# Designing a minibinder for a phosphopantetheine attachment site

The target is a phosphopantetheine attachment site from Propionibacteriaceae.

Target sequence: MDEARKALMTAVEDVLYETDLSLANDDTLLKDLGANSIDRVDIIITAMNNLGIRCDLMSFQEARSIGEISEILAAQRA

Starting binder: SELEEALKEMKKEIAENFDDDDAFDAILEIKNVLPQYENILSTEKLYEAFKAALEKLKEKIEEKKKNGGSKSWKEIIAEVIKELIKIAKKLQ

Folding the sequences together gives this model.
Amino acid sequence: MDEARKALMTAVEDVLYETDLSLANDDTLLKDLGANSIDRVDIIITAMNNLGIRCDLMSFQEARSIGEISEILAAQRA
Amino acid sequence: SELEEALKEMKKEIAENFDDDDAFDAILEIKNVLPQYENILSTEKLYEAFKAALEKLKEKIEEKKKNGGSKSWKEIIAEVIKELIKIAKKLQ
């Protein structure tokens, strides 16, 4: 879980560069950090690459928050 | 690369015309095709397939705008993905 969450937050920083993440938590939506639909896909793919995992991207359908995406990423590593 | 530019253009068309959540799901579906064929087809052949899919996407968006939107965005993406896979299989 912590590894998946860290990889996701690194991906957010890489894609959204100037976003302040100091107040972000598991309930924070990527949309609320300024991510449009393209950014959200790019963030997820970047996080997968950071973790060295590959999975069916449809697993992330309707995932919106840091916590939701992190749980899906962690499940792929289990 | 030309493949990356085609993918970028497809994402742009979807983001500009689809609702935000539909756009996210659609972009996921399109990007999910890439790993199925990237070790089978050359980059040039992948570009051919995605370029044709892009043209179909543009055509379907125009049809929806003209016809008052009888097809859902989800139906449009399904048709685009079907065409993409059909072409990728032919180039294999």

Every structure and outcome here comes from computation, so the verdicts reflect predicted interfaces rather than measured affinities.

## Binder position 20 and the target's Arg40

Q: The binder's Asp20, in helix 2, forms a salt bridge with the target's Arg40 and a hydrogen bond to the backbone of its Ser37. What does D20R do?

A: It is predicted to destabilize the complex severely, and the mutant cannot be placed reliably. Arginine probably turns an attraction to Arg40 into repulsion. The starting design remains the baseline, which is replaced only when a mutant improves on it.

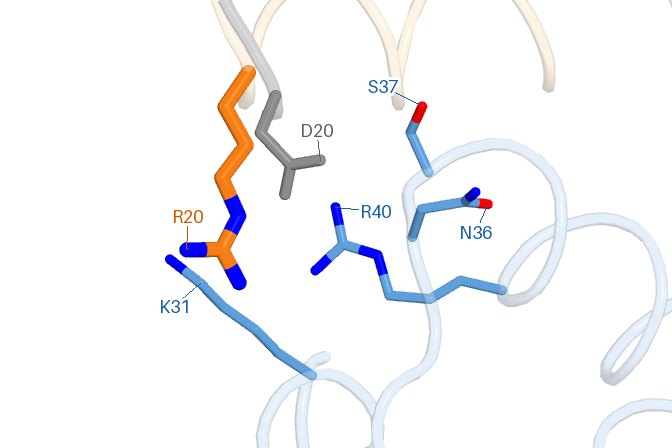
D20R is overlaid on the baseline pose near target Lys31, Asn36, Ser37 and Arg40, with the old side chain gray, the new one orange and the target's residues blue. Throughout, dashed lines are the polar contacts of just the one model drawn; the text goes by what most predictions agree on, which may be fewer bonds.

Q: What if the same aspartate becomes uncharged, with D20F?

A: Predicted binding is again far weaker, with no dependable binding mode. Neither replacement can reproduce the carboxylate's interactions, which suggests that losing them is costly even without repulsion.

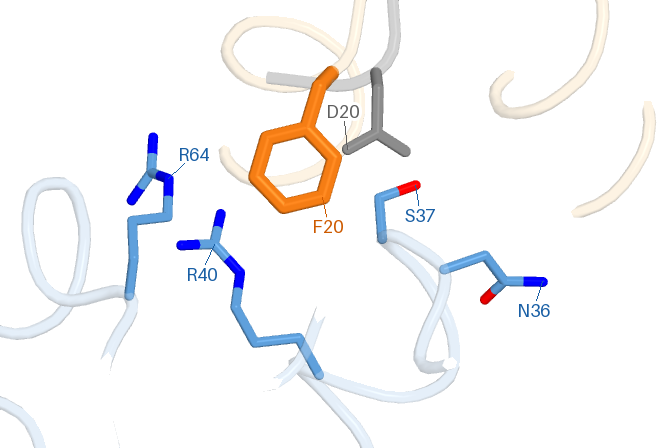
D20F is shown with target Asn36, Ser37, Arg40 and Arg64.

## The surface around the target's Ile38 and Val41

Q: The binder's Phe24 lies against target Ser37, Arg40, Val41 and Ile44, while its Asp25 touches Gln61. How does F24Q with D25S fare?

A: The pair is predicted to be highly deleterious, and the binder's position becomes uncertain. Losing the ring's nonpolar surface is a plausible cause, but this mutant cannot separate the changes.

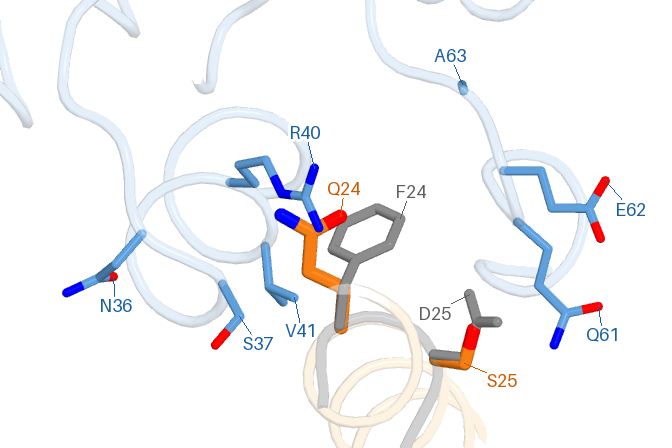
F24Q and D25S are overlaid on the baseline pose near target Arg40, Val41 and Gln61.

Q: In binder helix 1, Ala15 touches the target's Ile38. What follows from A15N?

A: The change is predicted to be neutral and is not kept. Asn15 still meets Ile38, and the backbone of binder Asp20 gains a hydrogen bond to target Ser37. The position seems to have room for a polar group.

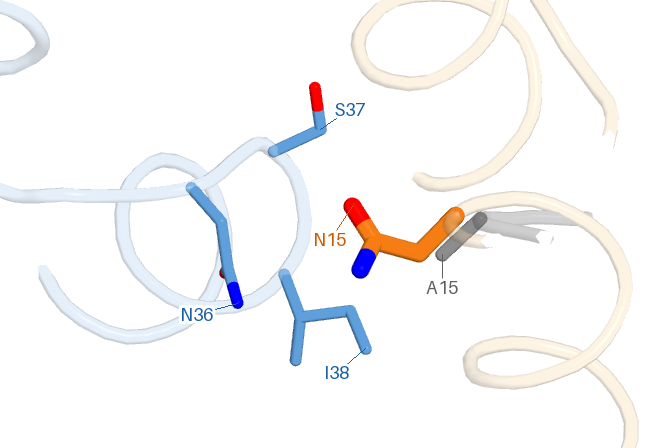
A15N is shown with target Asn36, Ser37 and Ile38.

Q: What happens when F24N alone replaces the ring resting on the target's Val41 and Ile44?

A: Predicted binding is much weaker, and no reliable arrangement emerges. A short amide likely leaves these nonpolar side chains poorly covered.

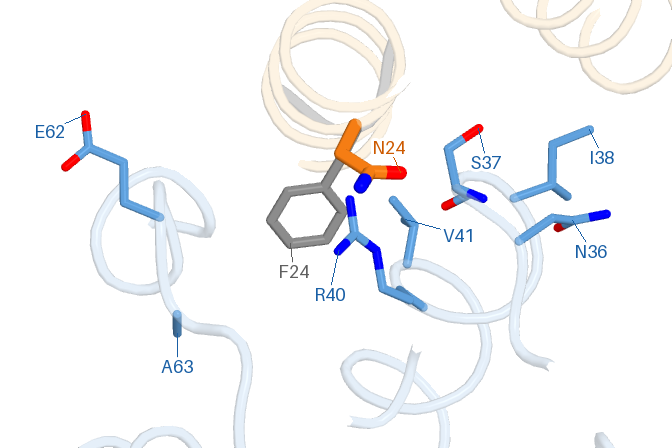
F24N is overlaid on the baseline pose near target Ser37, Arg40 and Val41.

Q: The binder's Ile27 nestles against target Ser37, Ile38 and Val41. What is the effect of I27V?

A: It is predicted to destabilize the complex, though less drastically than the preceding losses, and the docking is uncertain. Valine is nonpolar too but one carbon smaller, so it may leave a gap.

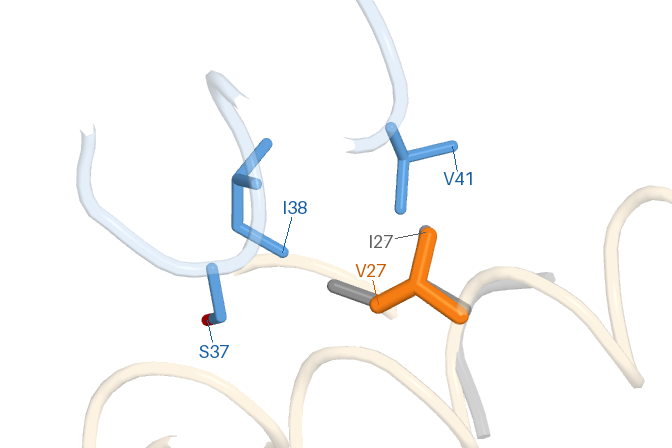
I27V is shown with target Ser37, Ile38 and Val41.

Q: Binder Leu28 contacts the target's Val41 and Phe60, sharing Val41 with binder Phe24. What about F24T with L28M?

A: Together they are predicted to be strongly deleterious, leaving no trustworthy model of the interface. Removing the ring could be explanation enough, so methionine's own effect is unknown.

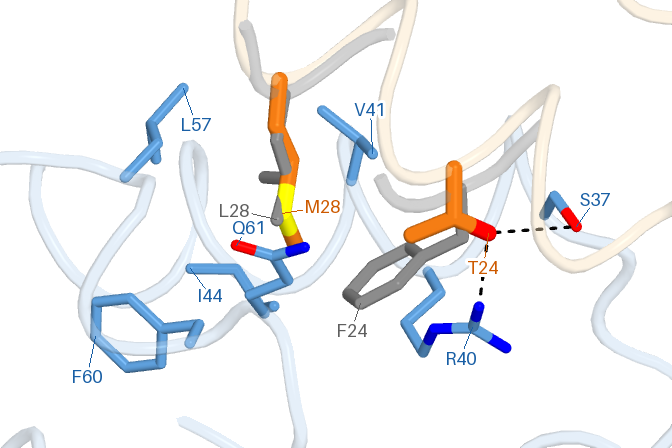
F24T and L28M are shown with target Arg40, Val41, Ile44 and Phe60.

## Around the target's Gln61 and Arg64

Q: The binder's Asp25 touches target Gln61 and forms no salt bridge. Where does D25I lead?

A: Predicted binding is far stronger, and this mutant becomes the baseline. Ile25 only grazes the target's Met58, Gln61 and Arg64, but binder Phe24 now reaches Gln61 and binder Leu28 reaches Met58. Removing an unpaired charge may let the helix settle closer, since isoleucine's own contacts hardly explain so large a gain.

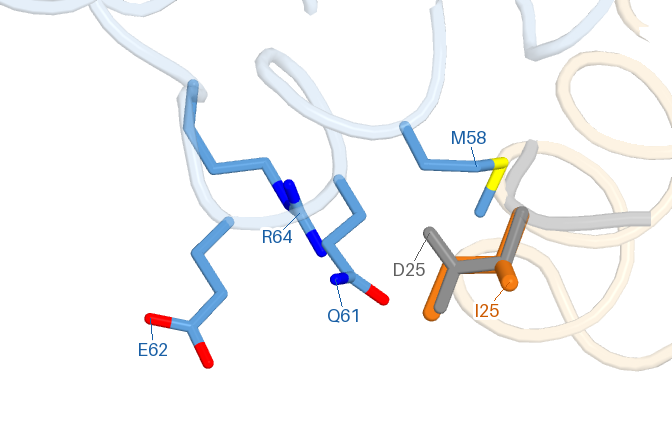
D25I is shown with target Met58, Gln61, Glu62 and Arg64.

Q: Binder Phe24 now spans target Arg40, Val41, Ile44, Gln61 and Arg64, and binder Ala15 still touches Ile38. How does A15N with F24S compare?

A: This mutant is predicted to destabilize the complex greatly, and its placement is unreliable. Since A15N was neutral on the earlier baseline, shrinking the ring to serine is the likelier cause.

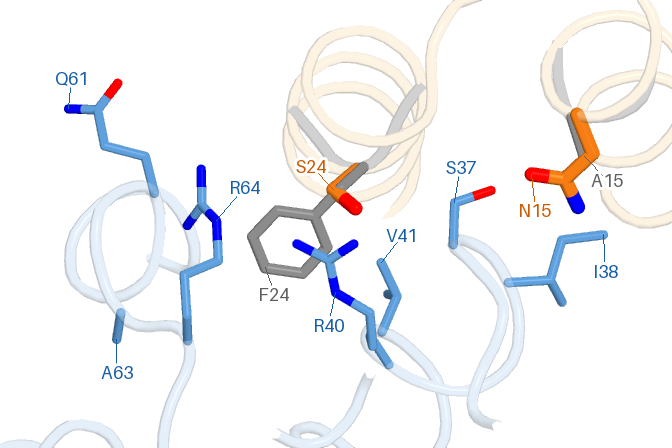
F24S and A15N are overlaid on the baseline pose near target Ile38, Arg40, Val41 and Gln61.

Q: The binder's Asp21 forms salt bridges with target Arg40 and Arg64. What does D21Y bring?

A: Predicted binding is much weaker, with no well-defined complex. Tyrosine can lie against arginine, but it probably cannot substitute for a negative charge here.

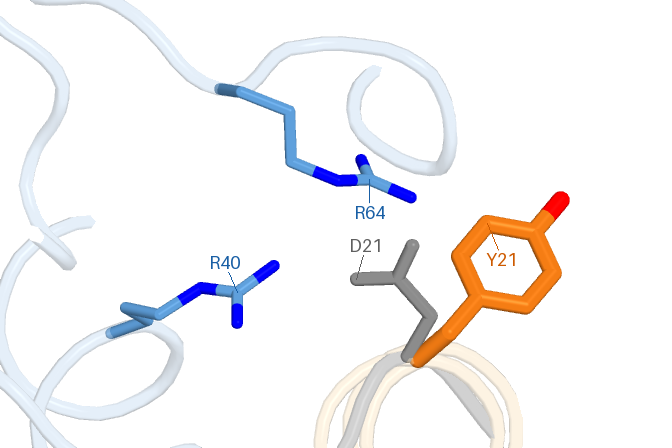
D21Y is overlaid on the baseline pose near target Arg40 and Arg64.

## Binder helix 1 and the far end of helix 2

Q: Binder Ala15 touches target Ile38, whereas binder Pro35 has no lasting contact with the target. What comes of A15H with P35L?

A: The pair is predicted to be beneficial, and both changes join the baseline. His15 meets the target's Asn36 as well as Ile38, Leu35 reaches its Leu57, and binder Asn32 gains contact with its Met58. Added contact area may help, as may removing a proline from a helix, but neither change can be credited alone.

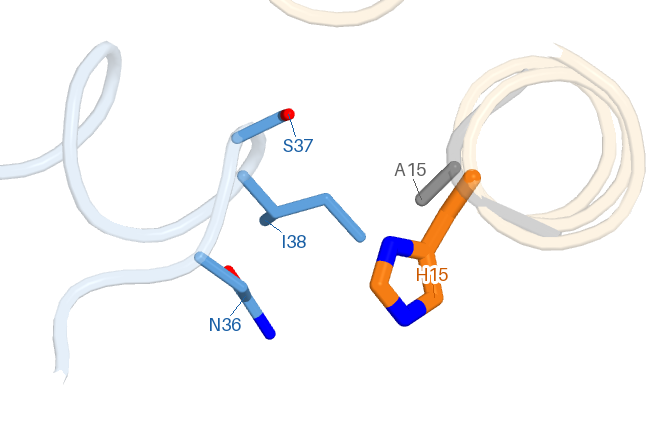
A15H is shown with target Asn36, Ser37 and Ile38.

Q: Binder Leu28 now sits among the target's Val41, Met58, Phe60 and Gln61. How does the complex respond to L28Y?

A: The change is predicted to be severely deleterious, and the binder finds no convincing position. A rigid ring with a hydroxyl may be too bulky for the space leucine fills.

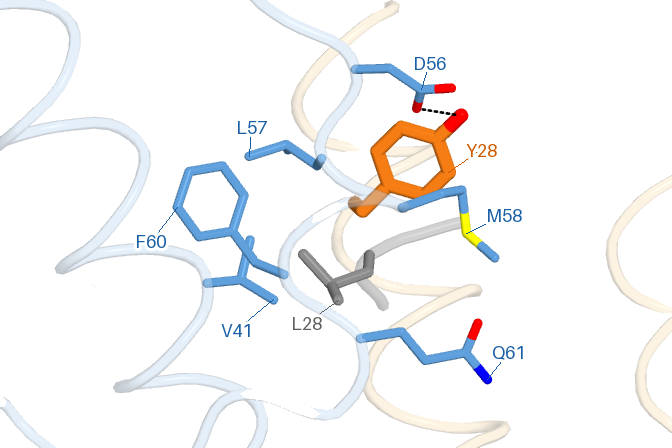
L28Y is shown with target Val41, Met58, Phe60 and Gln61.

Q: Binder Ile27 and Leu28 both touch target Val41. What if one shrinks while the other grows, in I27V with L28F?

A: Predicted binding is far weaker, and the geometry is uncertain. I27V was already unfavorable on an earlier baseline, and phenylalanine may crowd the site as tyrosine seemed to, but their shares cannot be separated.

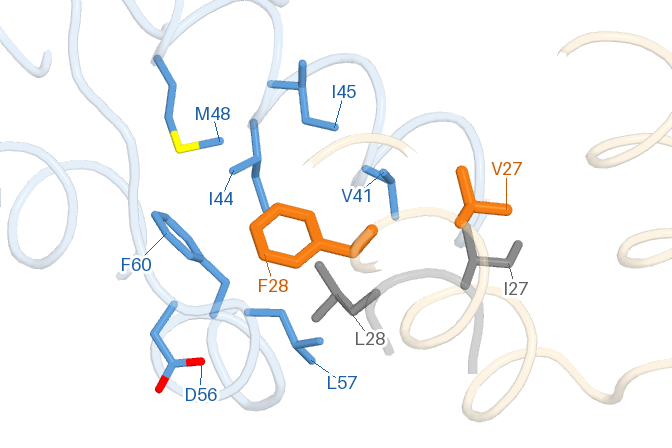
L28F and I27V are shown with target Val41, Ile44, Leu57 and Phe60.

Q: The binder's Lys12, in helix 1, makes no persistent contact with the target. Does K12R matter?

A: It is predicted to be neutral and is not carried forward. Arginine keeps the charge and likewise stays clear of the target, which likely explains the result.

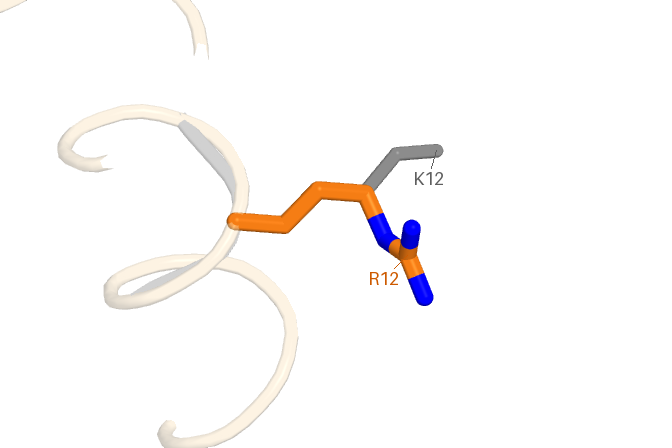
K12R is shown, with no target residue near enough to draw.

Q: Binder His15 lies against target Asn36 and Ile38. What does H15E do?

A: Predicted binding is essentially unchanged, so histidine stays. Glutamate touches the same residues, suggesting that this position does not depend on the imidazole ring.

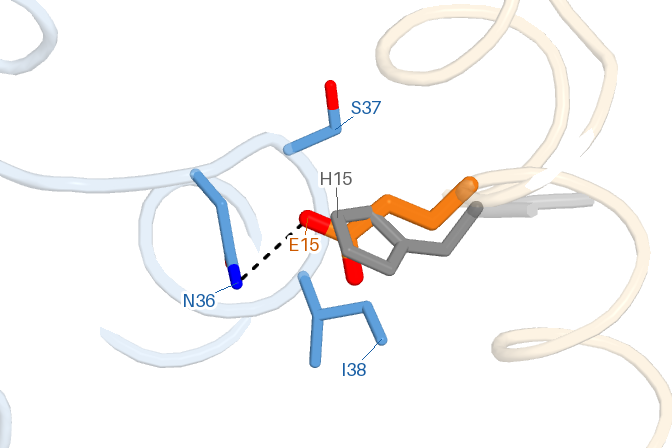
H15E is shown with target Asn36, Ser37 and Ile38.

## The target's Val41, Ile44 and Ile45

Q: Binder Phe24 still covers target Val41 and Ile44, along with Arg40, Gln61 and Arg64. How does F24Q fare by itself?

A: It is predicted to destabilize the complex sharply, leaving no credible docking. On this baseline, no accompanying D25S is needed for the loss. Every replacement tried here is smaller and more polar, which points to a need for a large nonpolar surface.

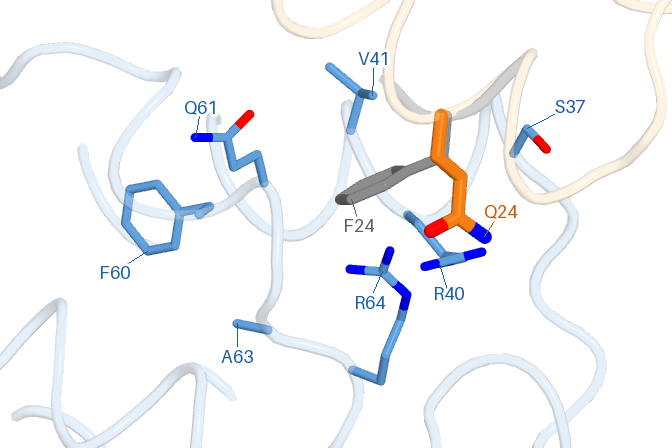
F24Q is overlaid on the baseline pose near target Arg40, Val41, Gln61 and Arg64.

Q: The binder's Lys31 rests against target Ile45. What happens when K31E reverses its charge?

A: The change is predicted to stabilize the complex and enters the baseline. Glu31 touches the target's Val41 as well as Ile45. Its shorter chain may fit better, but it forms no salt bridge, and the contacts do not show whether charge matters.

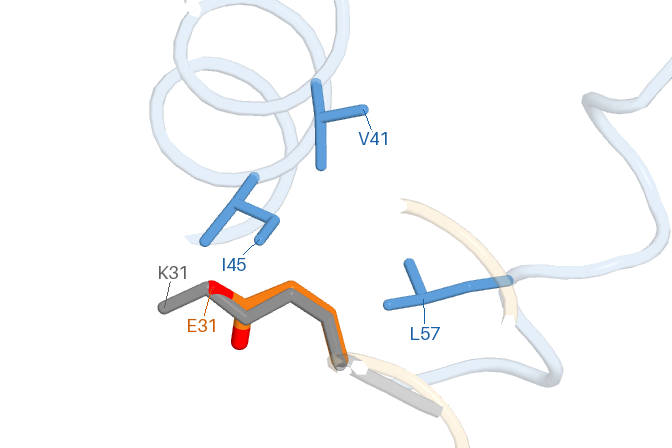
K31E is shown with target Val41, Ile45 and Leu57.

## The complex as a whole

The best design carries D25I, A15H, P35L and K31E. Its interface is modelled with confidence, and its predicted binding is far stronger than the starting design's.

Final binder: SELEEALKEMKKEIHENFDDDDAFIAILEIENVLLQYENILSTEKLYEAFKAALEKLKEKIEEKKKNGGSKSWKEIIAEVIKELIKIAKKLQ

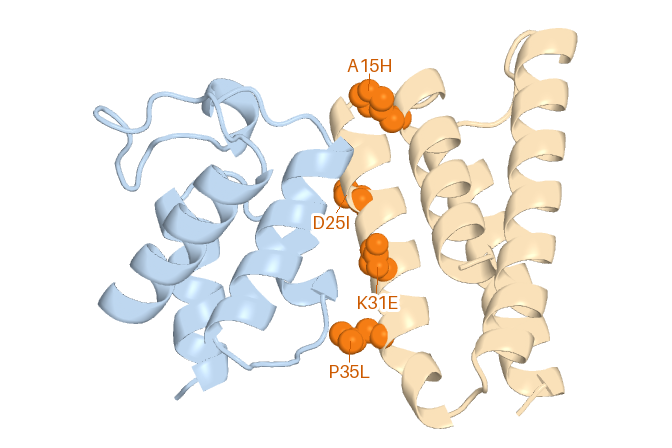
The final complex is shown with the target pale blue, the binder pale orange and the side chains that differ from the start as orange spheres.

The predictions favor an interface carried by binder helix 2. Aspartates at 20 and 21 pair with the target's Arg40, with Asp20 also hydrogen-bonding to Ser37 and Asp21 reaching Arg64. Beside them, a large nonpolar ring at 24, isoleucine at 27 and leucine at 28 cover the surface around target Val41.

At the edges, the predictions favor isoleucine over aspartate at binder position 25 and glutamate over lysine at 31. Position 15 accepts varied side chains, and Leu35 is supported only in combination with His15. In the final model, the binder's Leu35 and Glu38 engage target Arg54, and its Asn32 hydrogen-bonds to Asp56 and the Leu57 backbone, though neither Glu38 nor Asn32 is tested.

The changes to avoid, by these predictions, are removing the negative charge at 20 or 21, putting a smaller polar residue at 24, shortening Ile27 and forcing an aromatic ring into position 28.